Client: What is the target, and what is its binding site like?

Consultant: It is small ribosomal subunit protein bS20 from Negativicutes. The site is mostly helical and rich in lysine and arginine, with some polar and hydrophobic side chains among them. Every structure and binding change we discuss is a computed prediction, not a measurement.

Client: Here is the target sequence: MPNIKSSIRSVKTDAERRAKNSAVKSQIRTATRKTVEAVEAGAVEDAKKALVQATSVIDKAASKGVLHKNTAARKKSNLTAKVNAL

And here is the starting minibinder: PYDFDAIEDEDDREEARALAEVVRLYREEGLSFEDAVREAGRRNRVNLMPYADEYARVAASPDRAAFIRENFLRDVDEDSPEREIIRAIIAELQ

Predicted starting complex, target first:
Amino acid sequence: MPNIKSSIRSVKTDAERRAKNSAVKSQIRTATRKTVEAVEAGAVEDAKKALVQATSVIDKAASKGVLHKNTAARKKSNLTAKVNAL
Amino acid sequence: PYDFDAIEDEDDREEARALAEVVRLYREEGLSFEDAVREAGRRNRVNLMPYADEYARVAASPDRAAFIRENFLRDVDEDSPEREIIRAIIAELQ
Repeated sequence: MPNIKSSIRSVKTDAERRAKNSAVKSQIRTATRKTVEAVEAGAVEDAKKALVQATSVIDKAASKGVLHKNTAARKKSNLTAKVNAL
Repeated sequence: PYDFDAIEDEDDREEARALAEVVRLYREEGLSFEDAVREAGRRNRVNLMPYADEYARVAASPDRAAFIRENFLRDVDEDSPEREIIRAIIAELQ
């Protein structure tokens, strides 16, 4: 039984998964920053467009299991409230 | 005393500020933990609990530190300043 091969593949797979998750979290951070910057500038239409993009990135992250649904819901709720206060 | 500006994501930074205020309201102003969560969220304009029935779950839970860990640390990277700040906030409860 080639347990050594299975263990080596598991380590590589875990590292690849962590790198993909980190890239997705970076995309969320970038989309969030763009939304907040548009809100701070008072740019209502830019903020609405950025919110749509941020919502899409967050929802995709949740569907991939990168974020738990509660975290995704909280992030979307907070960004939506900021845009709606404009 | 926390260095919230070390947290790069603006949404996460505001959330961490709100969590610090939860603990202050609970410990220093004597609010129930549930009321501290609600009040800190209102003061900081952060929705700490997006599902309405979660307040009932908070009221039923005896472990306030577990609430913060479960809801605010689960997705935080191990080596981030956000993790360190939230862990320190939790330590004030203990």

Does the binder swap p.Glu10Gln favour or disfavour binding?

Consultant: It favours predicted binding and is carried forward. In the binder's first helix, Glu10 rests against target Val36, whereas Gln10 only grazes target Val36, Glu40 and Lys82. Removing a negative charge near Glu40 may help, but the contacts offer no clear explanation.

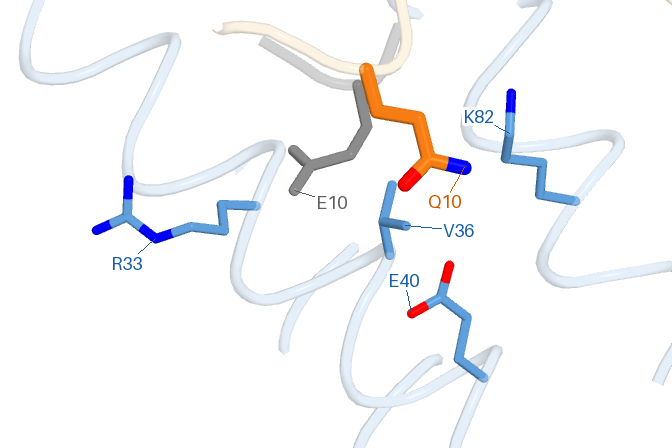
Binder swap p.Glu10Gln near target Arg33, Val36, Glu40 and Lys82, with the old side chain gray, the new one orange and target residues blue. Throughout, dashed lines are the polar contacts of just the one model drawn; the text goes by what most predictions agree on, which may be fewer bonds.

Client: Does p.Asp9Ala + p.Leu48Lys + p.Pro50Ser undermine what the best design so far does well?

Consultant: Yes, it is predicted to undermine it severely. Among these binder loop residues, Asp9 lies against target Arg29, Leu48 brushes target Arg74, and Pro50 sits on target Ala73 and Arg74. The mutant cannot be placed reliably, so its contacts are unknown and no single swap can be blamed.

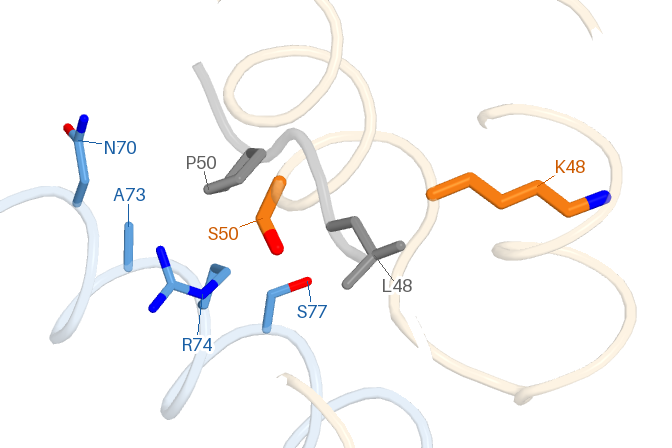
Swaps p.Pro50Ser + p.Leu48Lys overlaid on the earlier pose, with target Asn70, Ala73, Arg74 and Ser77.

Client: Is p.Pro50Val + p.Phe72Glu + p.Asp75Trp worse at binding than the best design so far?

Consultant: Yes, it is predicted to be far worse, with no dependable bound arrangement. Beforehand, binder Pro50 and Phe72 both lean on target Arg74, while binder Asp75 hydrogen-bonds to target Lys25, His68 and Thr71. Tryptophan probably fits that polar network poorly, though the other swaps may also contribute.

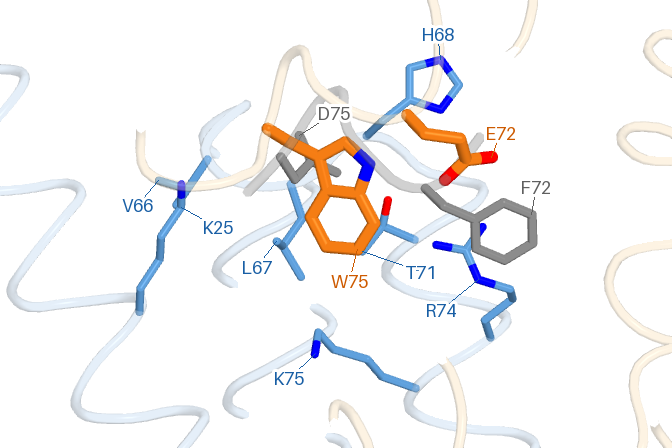
Swaps p.Asp75Trp + p.Phe72Glu overlaid on the earlier pose, with target Lys25, Leu67, His68, Thr71 and Arg74.

Client: True or false: p.Asp11Leu would boost affinity.

Consultant: True, predicted affinity rises greatly, and Leu11 joins Gln10 in the best design so far. Asp11, in the binder's first helix, touches target Thr32 and forms a salt bridge with Lys82. Leucine gives up the bridge but nestles among target Thr32, Lys75, Asn78, Leu79 and Lys82, while binder Gln10 settles against target Val36. This patch seems to prefer a hydrophobic partner, plausibly because Leu79 and the lysines' long carbon chains offer nonpolar surface.

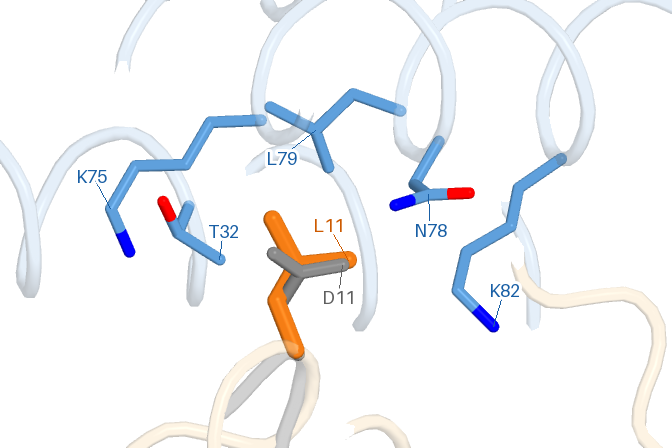
Swap p.Asp11Leu among target Thr32, Lys75, Asn78, Leu79 and Lys82.

Client: In what direction, if any, would p.Val46Ile move binding?

Consultant: Predicted binding stays about where it is, so the swap is not kept here. Val46, in a binder loop, hardly reaches target Asn78. The larger isoleucine rests against it, and binder Asp9 gains contact with target Thr32, but these additions apparently count for little.

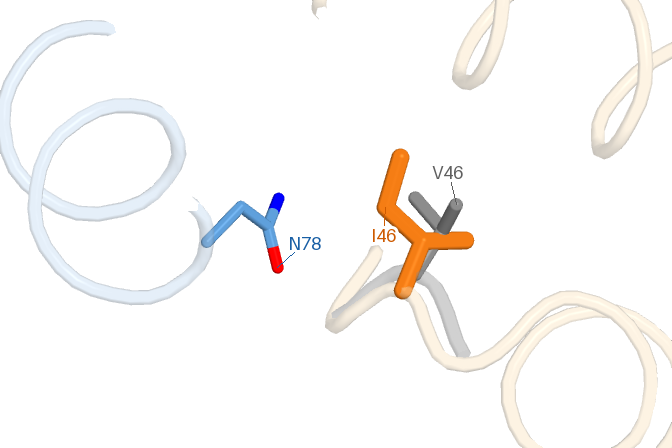
Swap p.Val46Ile beside target Asn78.

Client: Would p.Glu14Arg + p.Asn47Glu + p.Tyr51Ser favour or disfavour binding?

Consultant: It strongly disfavours predicted binding. In the best design so far, binder Glu14 pairs with target Lys82, binder Asn47 hydrogen-bonds to target Ser77 and Asn78, and binder Tyr51 covers target Asn70 and Ala73. The mutant has no trustworthy placement. Reversing a charge beside lysine and removing an aromatic ring could both hurt, but the effects cannot be separated.

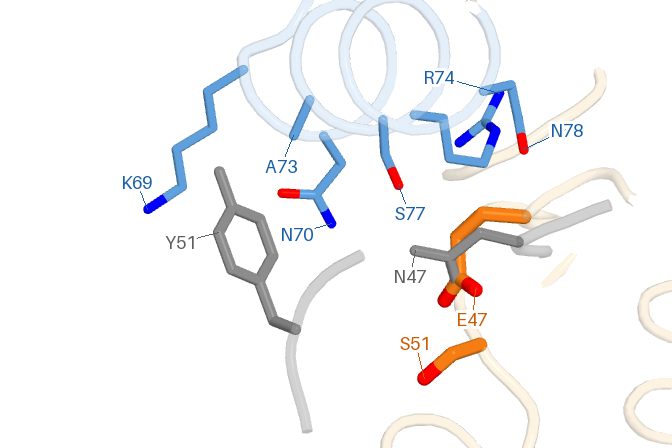
Swaps p.Asn47Glu + p.Tyr51Ser overlaid on the earlier pose, with target Asn70, Ala73, Ser77 and Asn78.

Client: Does p.Glu15Arg + p.Glu54Ala + p.Asp77Thr undermine the best design so far?

Consultant: Yes, modelled binding falls sharply, and no convincing complex emerges. The swaps remove three binder acids: Glu15 and Asp77, which form salt bridges with target Arg74 and Lys25 respectively, and Glu54, which hydrogen-bonds to target Asn70. A more positive binder probably suits this basic surface less well.

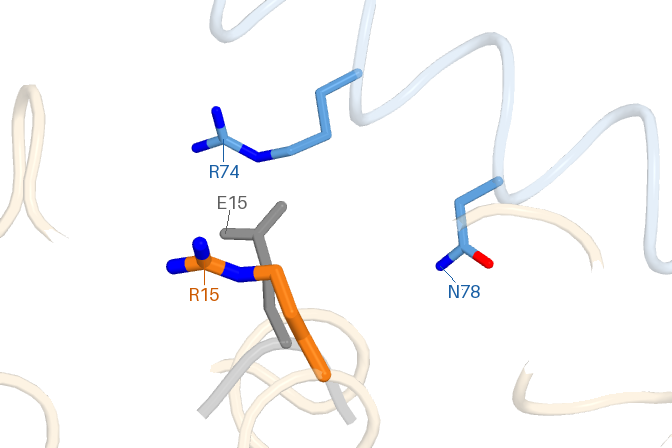
Swap p.Glu15Arg near target Arg74 and Asn78.

Client: Is the p.Asp75Arg mutant a worse binder than the best design so far?

Consultant: Yes, it is expected to be much worse. From its binder loop, Asp75 touches target Leu67 and hydrogen-bonds to Lys25, Thr71 and the backbone of His68. Arginine engages only His68, and new contacts from binder Asp9 to target Arg29 and Lys75 do not compensate. A long, positive side chain seems unable to replace a short hydrogen-bond acceptor here.

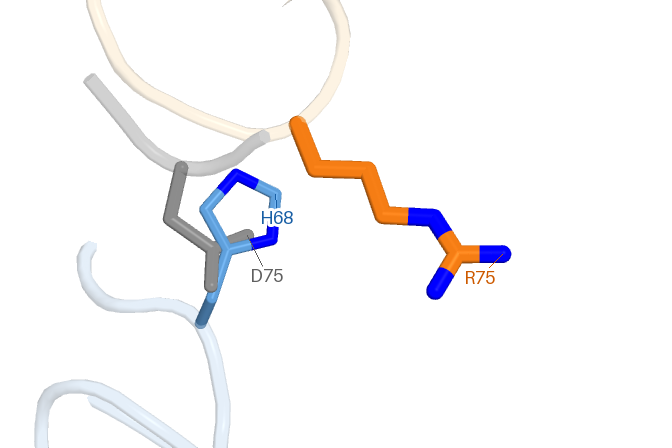
Swap p.Asp75Arg beside target His68, with the old binder overlaid on the new pose.

Client: True or false: p.Gln10Asp + p.Val46Ile + p.Ala52Pro would raise affinity.

Consultant: True, computed affinity goes up, and all three are carried forward alongside Leu11. Binder position 10 trades its contact with target Val36 for a salt bridge with Arg33. Binder Ile46 meets target Asn78, while position 52, in the binder's third helix, has no steady contact before or after.

Elsewhere, binder Asp9 gains contact with target Arg29 and a bridge to Lys75. On the other hand, binder Arg13 comes near the like charge of target Arg33, and binder Asn47, Pro50 and Glu54 let go of target Ser77, Ala73 and Asn70 respectively. Since p.Val46Ile alone changes little, the new bridges are a plausible cause, but no single swap earns the credit.

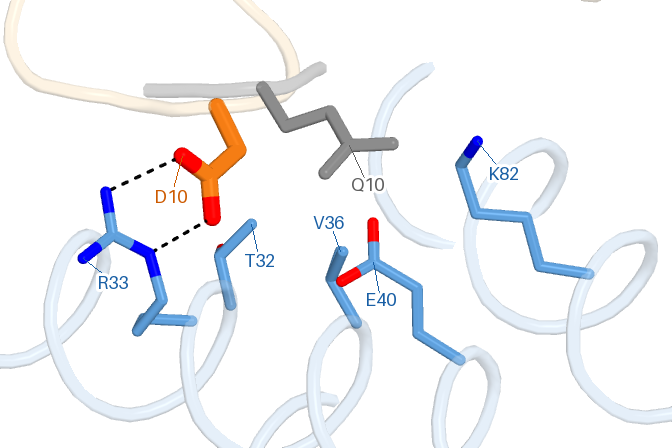
Swap p.Gln10Asp near target Thr32, Arg33, Val36, Glu40 and Lys82.

Client: Does p.Asp9Asn + p.Glu15Tyr + p.Asn71Ala favour or disfavour binding?

Consultant: It heavily disfavours modelled binding. Binder Asn9 loses the bridge to target Lys75 and only skims the surface. Binder Tyr15 still touches target Arg74 but cannot form glutamate's salt bridge. Binder Ala71 keeps the backbone hydrogen bond to that arginine, while neighbouring Phe72 loses contact with it. Lost charge pairing may explain the drop.

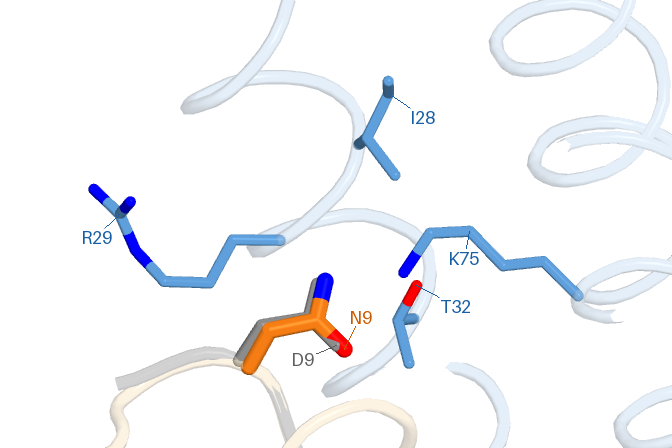
Swap p.Asp9Asn near target Ile28, Arg29, Thr32 and Lys75.

Client: Would p.Leu11Tyr undermine what the best design so far achieves?

Consultant: Yes, by a large predicted margin. Binder Leu11 fits against target Thr32, Lys75 and Leu79. Tyrosine keeps Lys75 and adds a hydrogen bond to target Asn78, but leaves Thr32 and Leu79. Salt bridges from binder Glu8, Asp9 and Asp10 to target Arg29, Lys75 and Arg33 also vanish, suggesting that the bulky ring displaces this whole stretch.

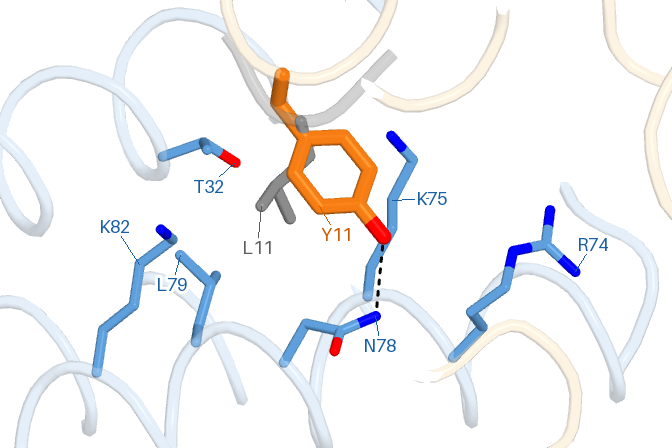
Swap p.Leu11Tyr among target Thr32, Lys75, Asn78 and Leu79.

Client: Is p.Asn47Asp worse at binding than the best design so far?

Consultant: No, it is predicted to be about equivalent, and Asn47 stays. Either residue in this binder loop makes a backbone hydrogen bond to target Asn78, and the added charge finds no partner, which may be why little changes.

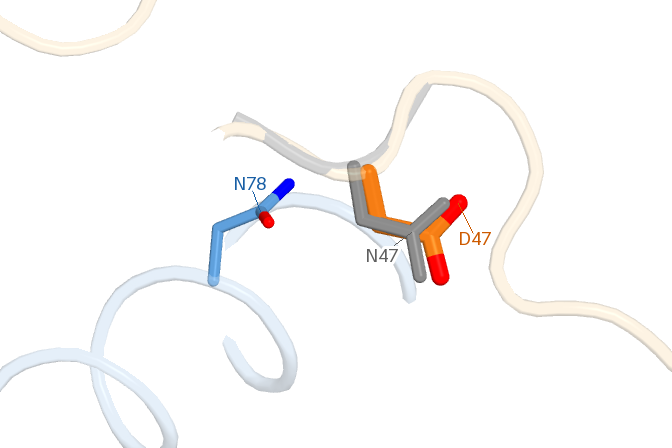
Swap p.Asn47Asp beside target Asn78.

Client: True or false: p.Asp75Leu would strengthen binding.

Consultant: False; predicted affinity goes down. Binder Leu75 touches target His68 but loses aspartate's hydrogen bonds and its contact with Leu67. Packing also fades between binder Glu15 and target Arg74, and between the binder's own Arg74 and target His68. Leucine roughly resembles aspartate in shape, so the missing polar group probably matters.

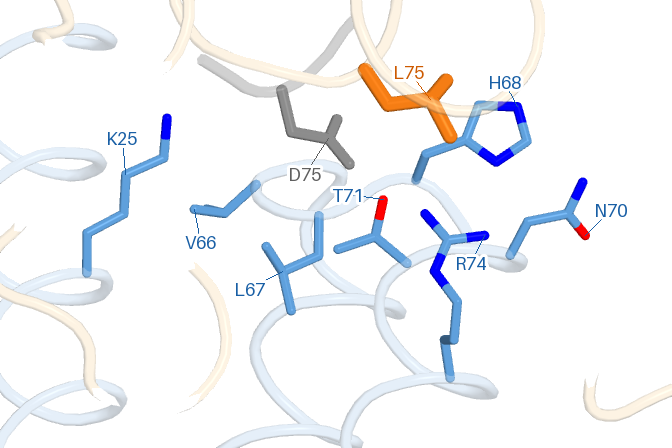
Swap p.Asp75Leu near target Lys25, Leu67, His68 and Thr71.

Client: Which way, if any, would p.Asp9Asn alone move binding?

Consultant: Steeply downward, in the prediction. Binder Asp9 lies on target Arg29 and bridges to Lys75, whereas neutral asparagine only brushes Arg29 and Thr32. Binder Glu8 and Asp10 lose their bridges too, with Asp10 now against target Val36 and near the negative Glu40. Binder Leu11 exchanges target Lys75 for Lys82. The charge at position 9 may help align the entire segment.

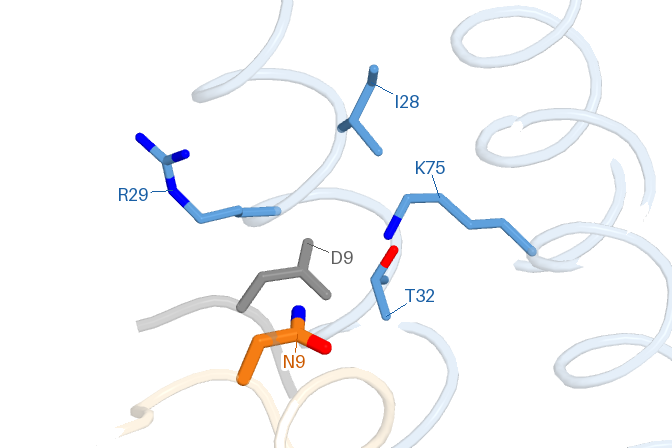
Swap p.Asp9Asn with target Ile28, Arg29, Thr32 and Lys75.

Client: Does p.Ile46Leu favour or disfavour binding?

Consultant: It is predicted to do neither, so Ile46 remains. Both binder side chains rest on target Asn78. The bridge from binder Asp9 to target Lys75 disappears without evident cost, so that bridge alone probably does not explain the value of Asp9.

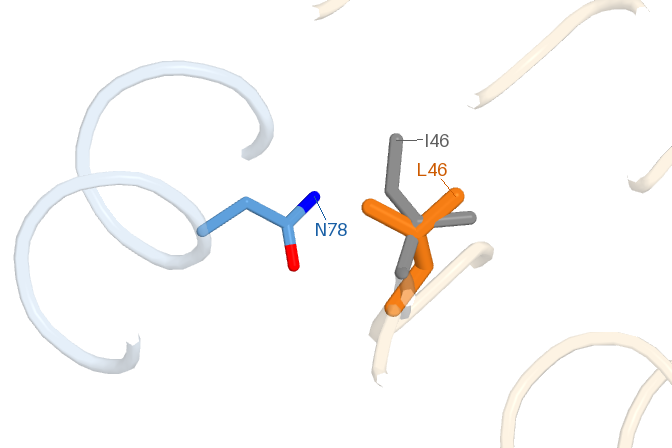
Swap p.Ile46Leu beside target Asn78.

Client: Does p.Arg57Glu undermine the best design so far?

Consultant: No, it keeps pace in predicted binding, but is not adopted. Neither residue at this position in the binder's third helix contacts the target steadily. Extra negative charge seems to offer little without a partner nearby.

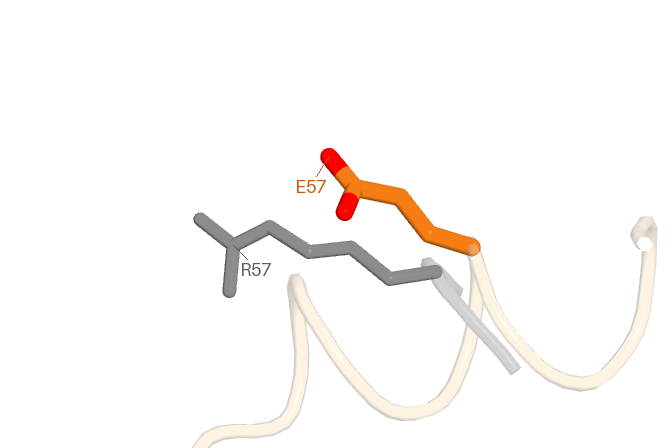
Swap p.Arg57Glu, with no target residue close enough to be drawn.

Client: Is p.Leu11Met + p.Glu15Met + p.Leu48Phe a worse binder than the best design so far?

Consultant: No, it is computed to be roughly equal, and is not kept. Binder Met11 contacts target Thr32 and Leu79 as leucine does, with Asn78 and Lys82 replacing Lys75. Binder Met15 lies on target Arg74 without the former salt bridge, and binder Phe48, like leucine, only grazes it. Binder Asn47 and Pro50 regain target Ser77 and Ala73, while binder Asp9 loses its bridge. Gains and losses may cancel.

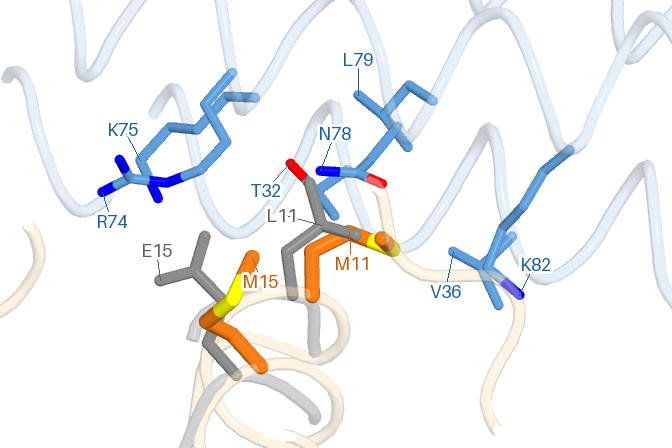
Swaps p.Leu11Met + p.Glu15Met among target Thr32, Arg74, Lys75, Asn78, Leu79 and Lys82.

Client: True or false: p.Leu11Ile + p.Ile46Val + p.Tyr55Phe would boost affinity.

Consultant: False; expected affinity stays about level, and the swaps are not retained. Binder Ile11 keeps target Thr32 and Leu79 and trades Lys75 for Asn78 and Lys82. Binder Val46 largely withdraws from target Asn78, and binder position 55 has no steady contact either way. The patch around target Leu79 appears to accept several aliphatic shapes.

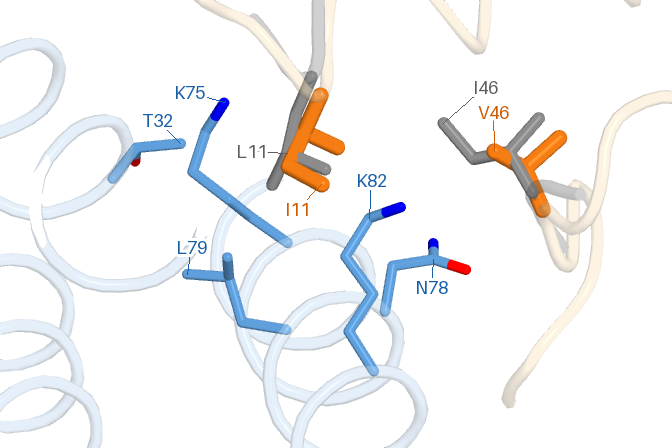
Swaps p.Leu11Ile + p.Ile46Val among target Thr32, Lys75, Asn78, Leu79 and Lys82.

Client: Which design is best overall?

Consultant: The one carrying p.Glu10Asp + p.Asp11Leu + p.Val46Ile + p.Ala52Pro relative to the start. Its predicted binding is far better than the starting design's, and its interface is modelled with confidence.

Its sequence is: PYDFDAIEDDLDREEARALAEVVRLYREEGLSFEDAVREAGRRNRINLMPYPDEYARVAASPDRAAFIRENFLRDVDEDSPEREIIRAIIAELQ

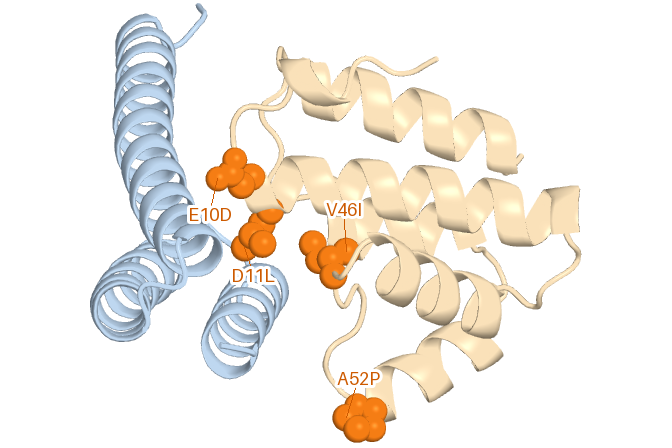
The whole final complex, with the target pale blue, the binder pale orange and side chains that differ from the start as orange spheres.

Client: So what does this target want from a binder?

Consultant: The predictions favour an aliphatic anchor surrounded by well-placed acids. Binder position 11 supplies the anchor against target Thr32 and Leu79. Leucine brings a large gain, methionine and isoleucine hold level in combinations, and aspartate and tyrosine fare far worse. Around it, binder Glu8, Asp9, Asp10 and Asp12 meet target Arg29, Arg33 and Lys75, and even asparagine is a poor substitute at position 9.

They also favour aspartate at binder position 75, hydrogen-bonding to target His68 and Thr71, over arginine or leucine. Binder Glu15, Pro50 and Phe72 gather around target Arg74, though their separate worth is unresolved. Binder position 46 accepts valine, isoleucine or leucine, and added acids at 47 or 57 bring no clear benefit. Above all, the predictions argue against tyrosine at the anchor, removing the acids at 9 and 75, and stripping several charge pairs from this basic site at once.